Substitutions in a minibinder against leucine-rich repeat-containing protein 51

The target was leucine-rich repeat-containing protein 51 from Polyphaga.

Target sequence: MGKSTEFENVDLNSNERICLDTSLPADYSFQRLTALKAMGVEAARGIRIGSVPERGSTKKKLLTRSLWLNNNKLKNIQNLDAIVESVLEVPAQLSWLDFSFNYIKDIDESILKYTNLKIVYFHGNCISKFSEVIKLRKLKHLKTVTFHGNPISNVPLYRVSIMWMLPQEYVLRNNIENVITTNNIFYPVLK

Starting binder: MIEEYIPDKDHPAPKSLRQISSKDKEEIKKKIEEYKKKGWRAVSALPKPGDPKIILVILEKIN

All structures and changes in binding described here were computed, and none was measured.

1. The binder loop substitution p.Pro14Tyr was predicted to bind better and became the current lead. Pro14 had rested against target Gly149, whereas Tyr14 found no stable partner. The binder repositioned and its His11 reached target Gly124, so the benefit may have come indirectly from replacing a rigid proline.

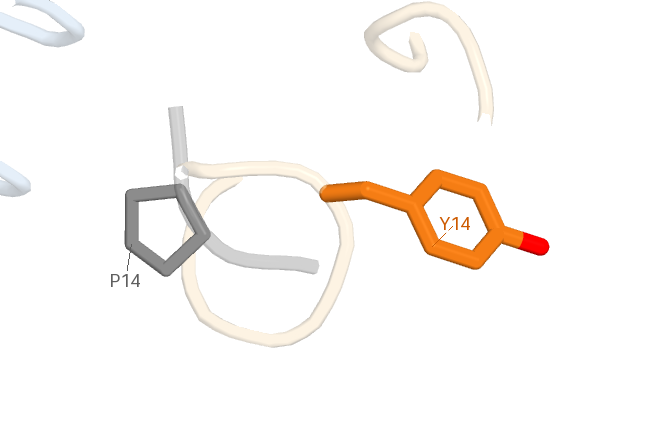
The p.Pro14Tyr site, with no target residue near enough to draw; close-ups show old side chains in gray, new ones in orange and target residues in blue. Throughout, dashed lines are the polar contacts of just the one model drawn; only those that persist from model to model count as bonds in the text.

2. Combining p.Lys29Arg in the helix with p.Ile55Asn in strand 4 left predicted binding about the same. Arg29 gained a contact with target Leu12, while the polar Asn55 gave up isoleucine's contact with target Ile185. Neither substitution was kept.

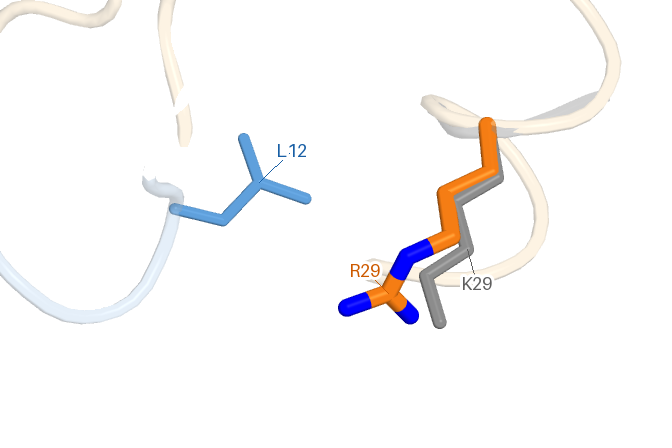
The p.Lys29Arg site with target Leu12.

3. With p.Lys25Met in the helix and p.Ala45Tyr in strand 3, no clear change was predicted. Residue 25 contributed little in either form. Residue 45 exchanged target Val179 for Leu190 as the binder moved, one hydrophobic partner for another.

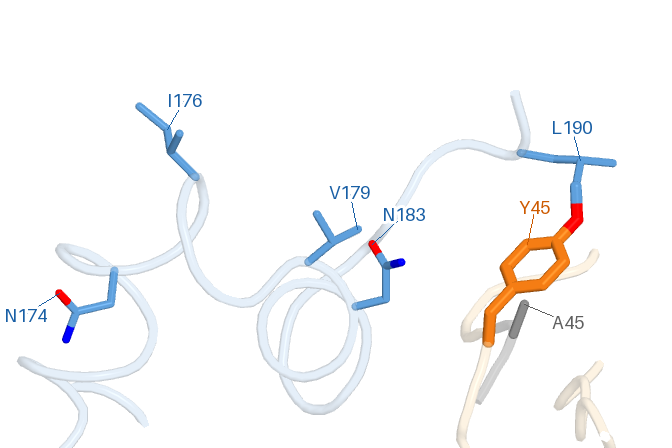
The p.Ala45Tyr site with target Ile176, Val179 and Leu190.

4. The loop substitution p.Lys48Tyr, together with p.Ile55Val, was predicted to bind much like the current lead. Tyr48 lost lysine's salt bridge to target Asp98 but kept Trp68 and added Ile49, while residue 55 moved from target Ile185 to Val179. New nonpolar contact may have offset the lost charge pair.

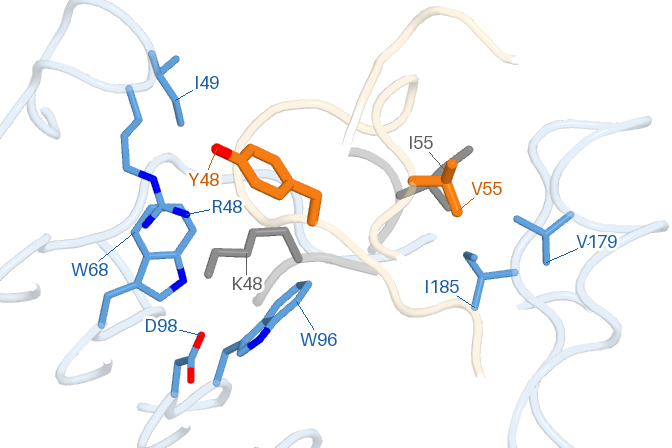
The p.Lys48Tyr and p.Ile55Val sites with target Ile49, Trp68, Asp98, Val179 and Ile185.

5. Predicted binding was essentially unchanged by p.Glu3Asp in strand 1 with p.Lys29Glu. Either acid at position 3 only grazed target Arg48, and residue 29 had no lasting partner with either charge.

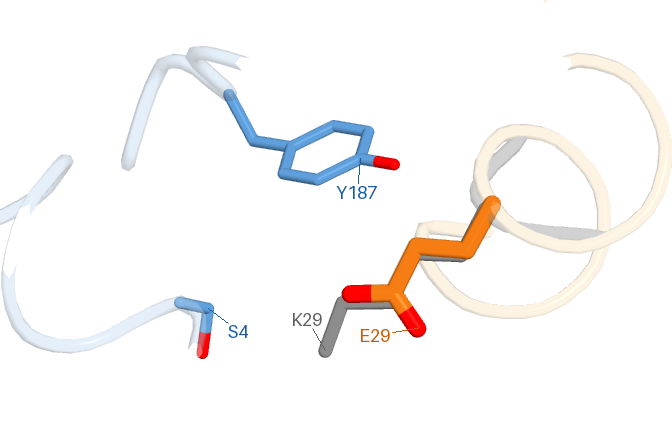
The p.Lys29Glu site with target Ser4 and Tyr187.

6. On its own, p.Leu56Met in strand 4 made no appreciable difference to predicted binding. Both hydrophobic side chains lay against target Tyr121, and the current lead retained leucine.

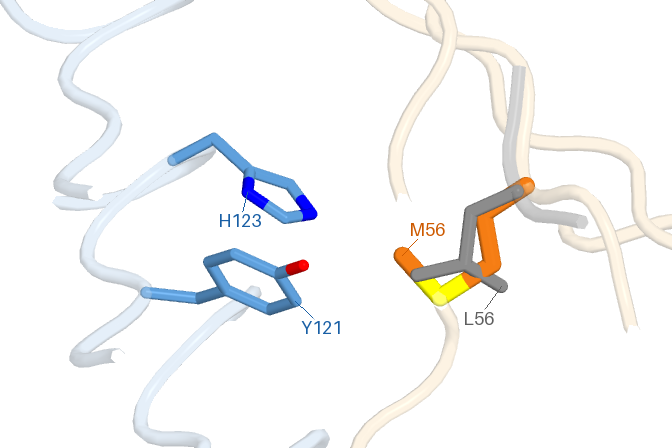
The p.Leu56Met site with target Tyr121 and His123.

7. A variant carrying p.Pro47Asp in strand 3 and p.Ile58Gln in strand 4 was predicted to bind far worse. Asp47 kept the backbone hydrogen bond to target Tyr121 but lost proline's contacts with Ile185 and Tyr187. Gln58 held target His123 but not His148, and binder Pro49 lost its backbone hydrogen bonds to target Ser66 and Trp68. Either polar replacement could have disrupted the nonpolar fit.

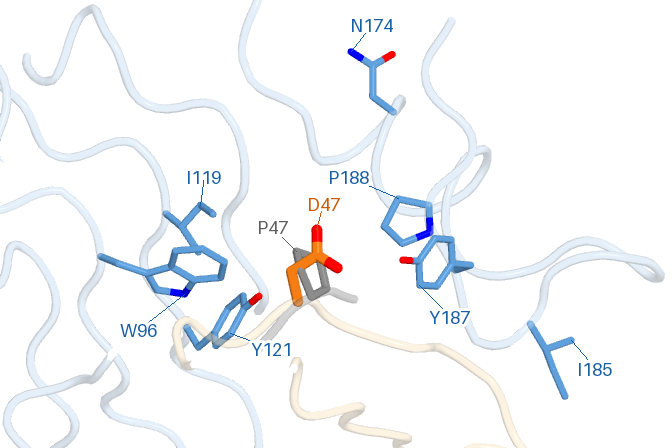
The p.Pro47Asp site with target Tyr121, Ile185 and Tyr187.

8. Pairing p.Leu17Val in strand 2 with p.Ile58Thr gave much worse predicted binding. Val17 still met target Phe101 and Gly149 but no longer His148, and Thr58 kept target His148 while losing His123. The smaller side chains probably covered these rings less fully, although their effects could not be separated.

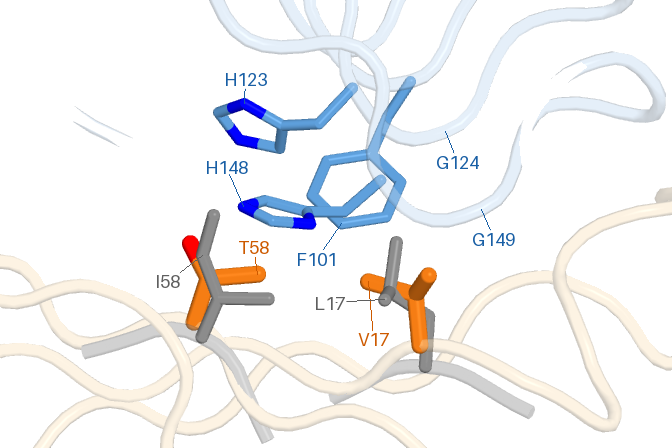
The p.Leu17Val and p.Ile58Thr sites with target Phe101, His123, His148 and Gly149.

9. The loop substitution p.Asp10Asn with p.Ala45Gly had little predicted effect. Residue 10 lost a marginal contact with target Tyr103, and Gly45 left target Val179 and merely brushed Phe186. The alanine methyl group appeared dispensable here.

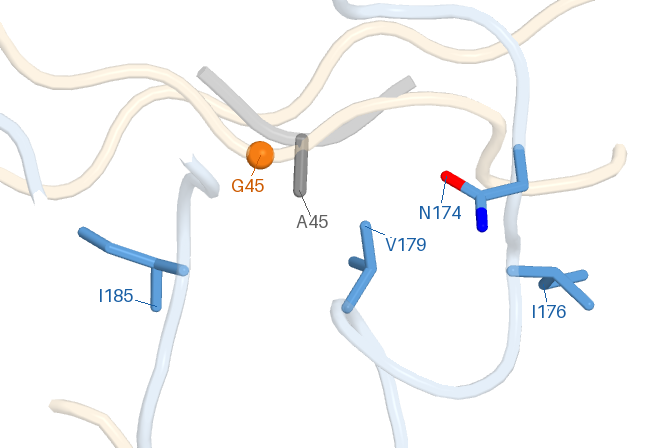
The p.Ala45Gly site with target Ile176, Val179 and Ile185.

10. The binder was predicted to bind worse with p.Leu17Ala and p.Ala45Leu. Leu45 left target Val179 for a broad patch of Ile176, Ile180, Ile185, Phe186 and Tyr187. Ala17, however, lost target His148 and scarcely reached Phe101 and Gly149. As in round 8, shortening Leu17 was a plausible cause.

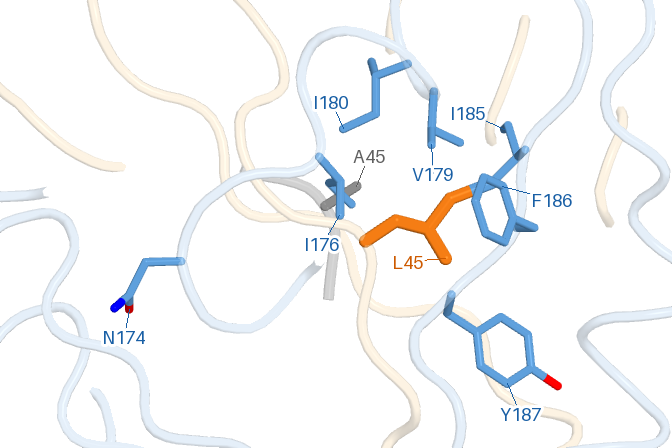
The p.Ala45Leu site with target Ile176, Ile180, Ile185, Phe186 and Tyr187.

11. Two substitutions in strand 4, p.Ile55His and p.Leu59Phe, were predicted to bind better, and both entered the current lead. His55 traded target Ile185 for contact with Leu12 and a hydrogen bond to Asn15. Residue 59 had no persistent target contact before or after. In the adjusted pose, binder Pro49 also reached target Leu97 and Ile119. The round did not establish which substitution was responsible.

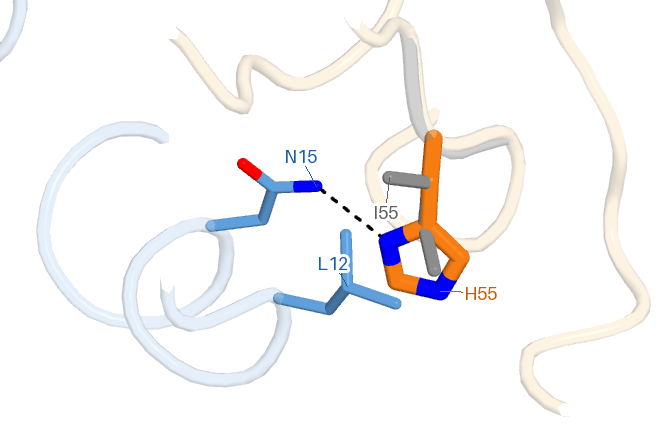
The p.Ile55His site with target Leu12 and Asn15.

12. The reversion p.His55Ile, combined with p.Leu56Met, was predicted to bind better still and became the current lead. Ile55 left target Leu12 and Asn15 for Val179, and Met56 stayed against target Tyr121. Binder Met1, Glu3 and Pro47 gained contacts with target Arg48, the Ile49 backbone and Ile185, respectively. This design differed from the neutral variant of round 6 only by Phe59, suggesting an indirect contribution from that residue.

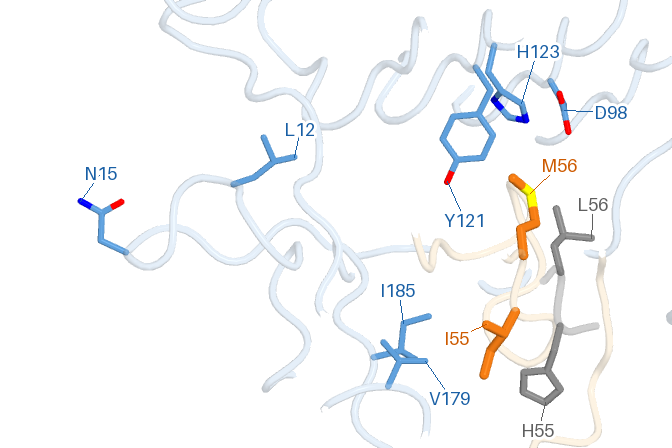
The p.His55Ile and p.Leu56Met sites with target Leu12, Asn15, Tyr121 and Val179.

13. Much worse binding was predicted for p.Ala13Leu in the loop with p.Val43Leu in strand 3. Both leucines firmed up faint contacts, Leu13 with target Gly124 and Gly149 and Leu43 with target His148. However, binder Asp8 lost its hydrogen bond to target Tyr103, and binder His11 and Leu17 parted from target Asn125 and Gly149, respectively. The added bulk may have displaced these neighbors.

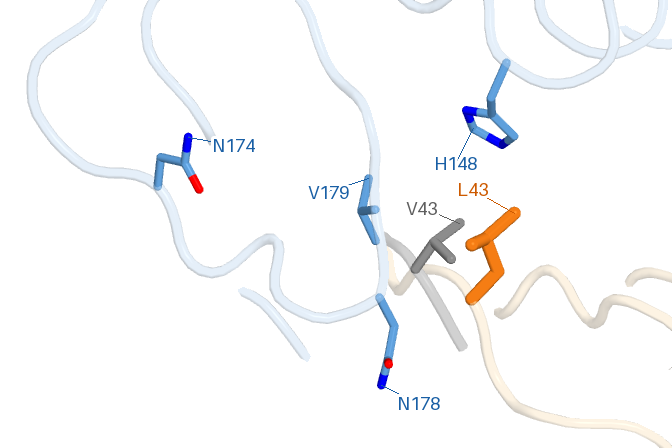
The p.Val43Leu site with target His148, Asn174 and Val179.

14. Introducing p.Ser44Arg in strand 3 alongside p.Ile58Thr made predicted binding far worse. Arg44 formed a hydrogen bond to target His148, which serine had hardly reached, but Thr58 retained only slight contact with target His123 and His148. Binder Met1 and Glu3 also disengaged from target Arg48 and Ile49. The new bond apparently did not compensate.

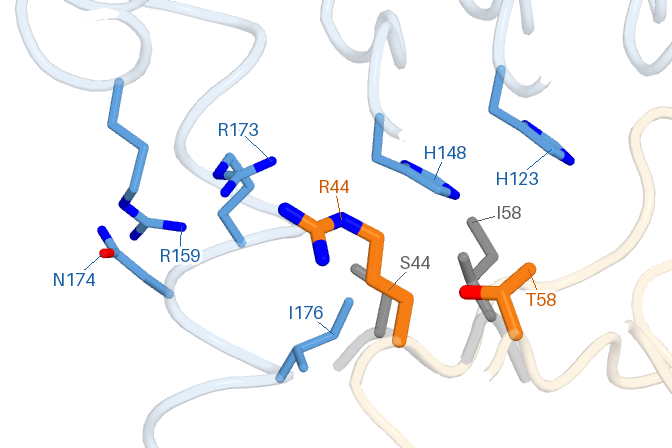
The p.Ser44Arg and p.Ile58Thr sites with target His123, His148 and Ile176.

15. The combination of p.Tyr5Arg in strand 1 and p.Ile55Leu was predicted to bind much worse. Tyr5 had lain against target Phe30 and Phe101. Arg5 lost Phe30 while gaining a salt bridge to target Asp98 and a hydrogen bond to Ser100, and Leu55 lost target Val179. The polar gains seemed a poor exchange for aromatic and aliphatic packing.

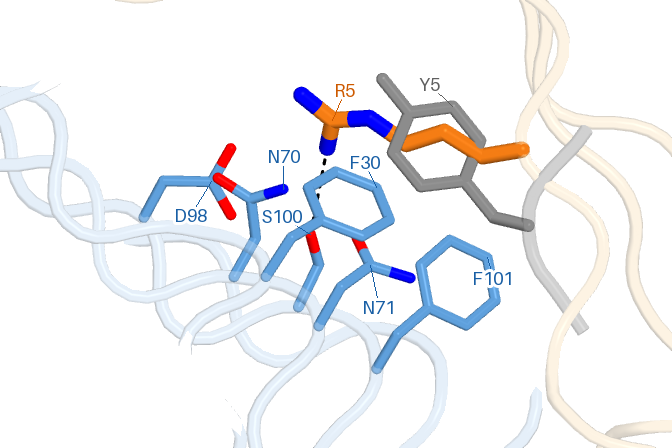
The p.Tyr5Arg site with target Phe30, Asp98, Ser100 and Phe101.

16. With p.Lys48Tyr and p.Ile58Thr, predicted binding was again far worse. Tyr48 kept target Trp68 but lost the hydrogen bond to Asn70 and the salt bridge to Asp98. Thr58 lost target His148 and only skimmed His123. Because Tyr48 had been tolerated in round 4, Thr58 was the likelier cause, though the backgrounds differed.

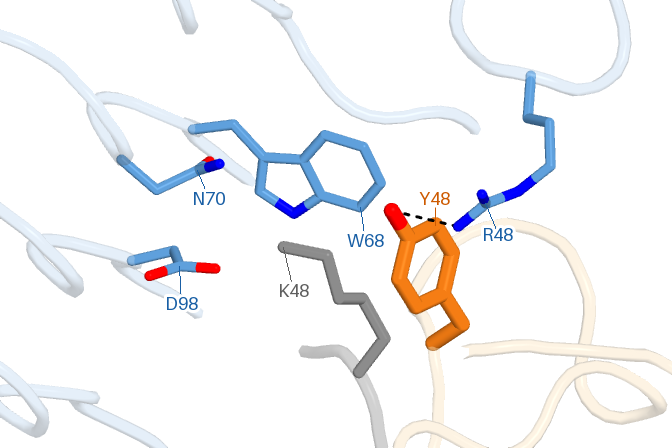
The p.Lys48Tyr site with target Trp68, Asn70 and Asp98.

17. The single substitution p.Ile58Leu was predicted to bind worse. Leu58 still contacted target His123 and His148, so local contacts did not explain the result. Farther away, binder Met1 lost target Arg48 and Ile49, and binder Glu3 lost its salt bridge to target Arg45. Isoleucine's particular shape may have helped to seat the binder.

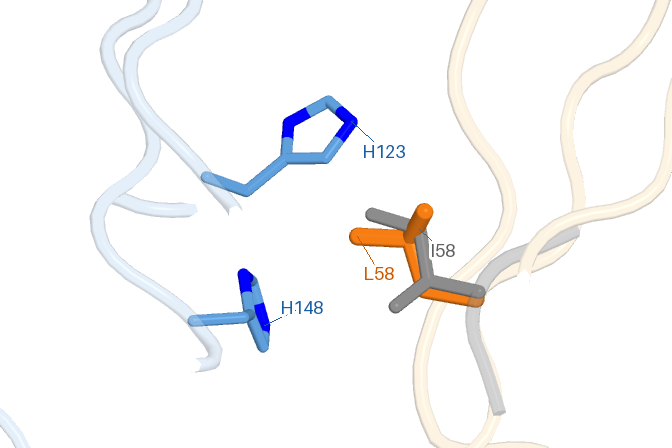
The p.Ile58Leu site with target His123 and His148.

The best design was that of round 12, which differed from the start by p.Pro14Tyr, p.Leu56Met and p.Leu59Phe. It was predicted to bind far better than the starting binder, with a confidently modelled interface.

Final binder: MIEEYIPDKDHPAYKSLRQISSKDKEEIKKKIEEYKKKGWRAVSALPKPGDPKIIMVIFEKIN

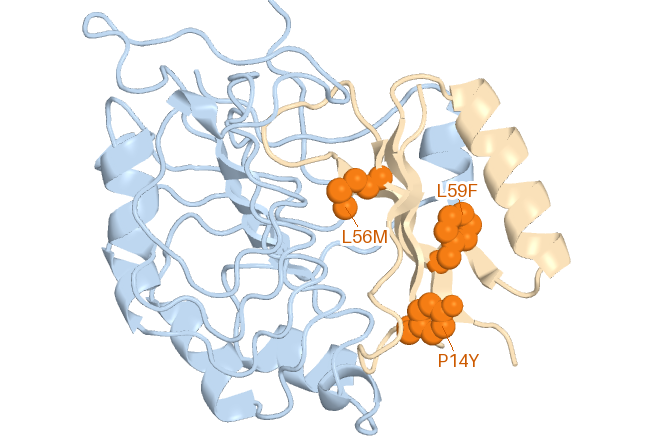
The final complex, with the target in pale blue, the binder in pale orange and side chains that differ from the start as orange spheres.

The predictions favored a closely fitted, largely nonpolar surface against the target's aromatic and histidine rings. The clearest preference was for binder Ile58 against target His123 and His148, since every variant replacing it fared worse, even with leucine. Paired substitutions also supported keeping binder Leu17 against target Phe101 and His148, an aromatic Tyr5 against Phe30 and Phe101, and Pro47 against Ile185 and Tyr187. Binder Pro49, never varied, sat among target Trp96, Leu97, Ile119 and Tyr121. Binder Lys48 paired with target Asp98, although one variant tolerated its loss.

Tyr14 and Phe59 accompanied predicted gains without stable target contacts of their own, and position 56 accepted leucine or methionine against target Tyr121. Positions 29, 45 and 55 tolerated varied side chains in the earlier rounds. The predictions disfavored smaller side chains at 17, smaller or polar ones at 58, charged ones at 5 and 47, and added bulk at 13 and 43 together, although each of these was tested only as part of a pair.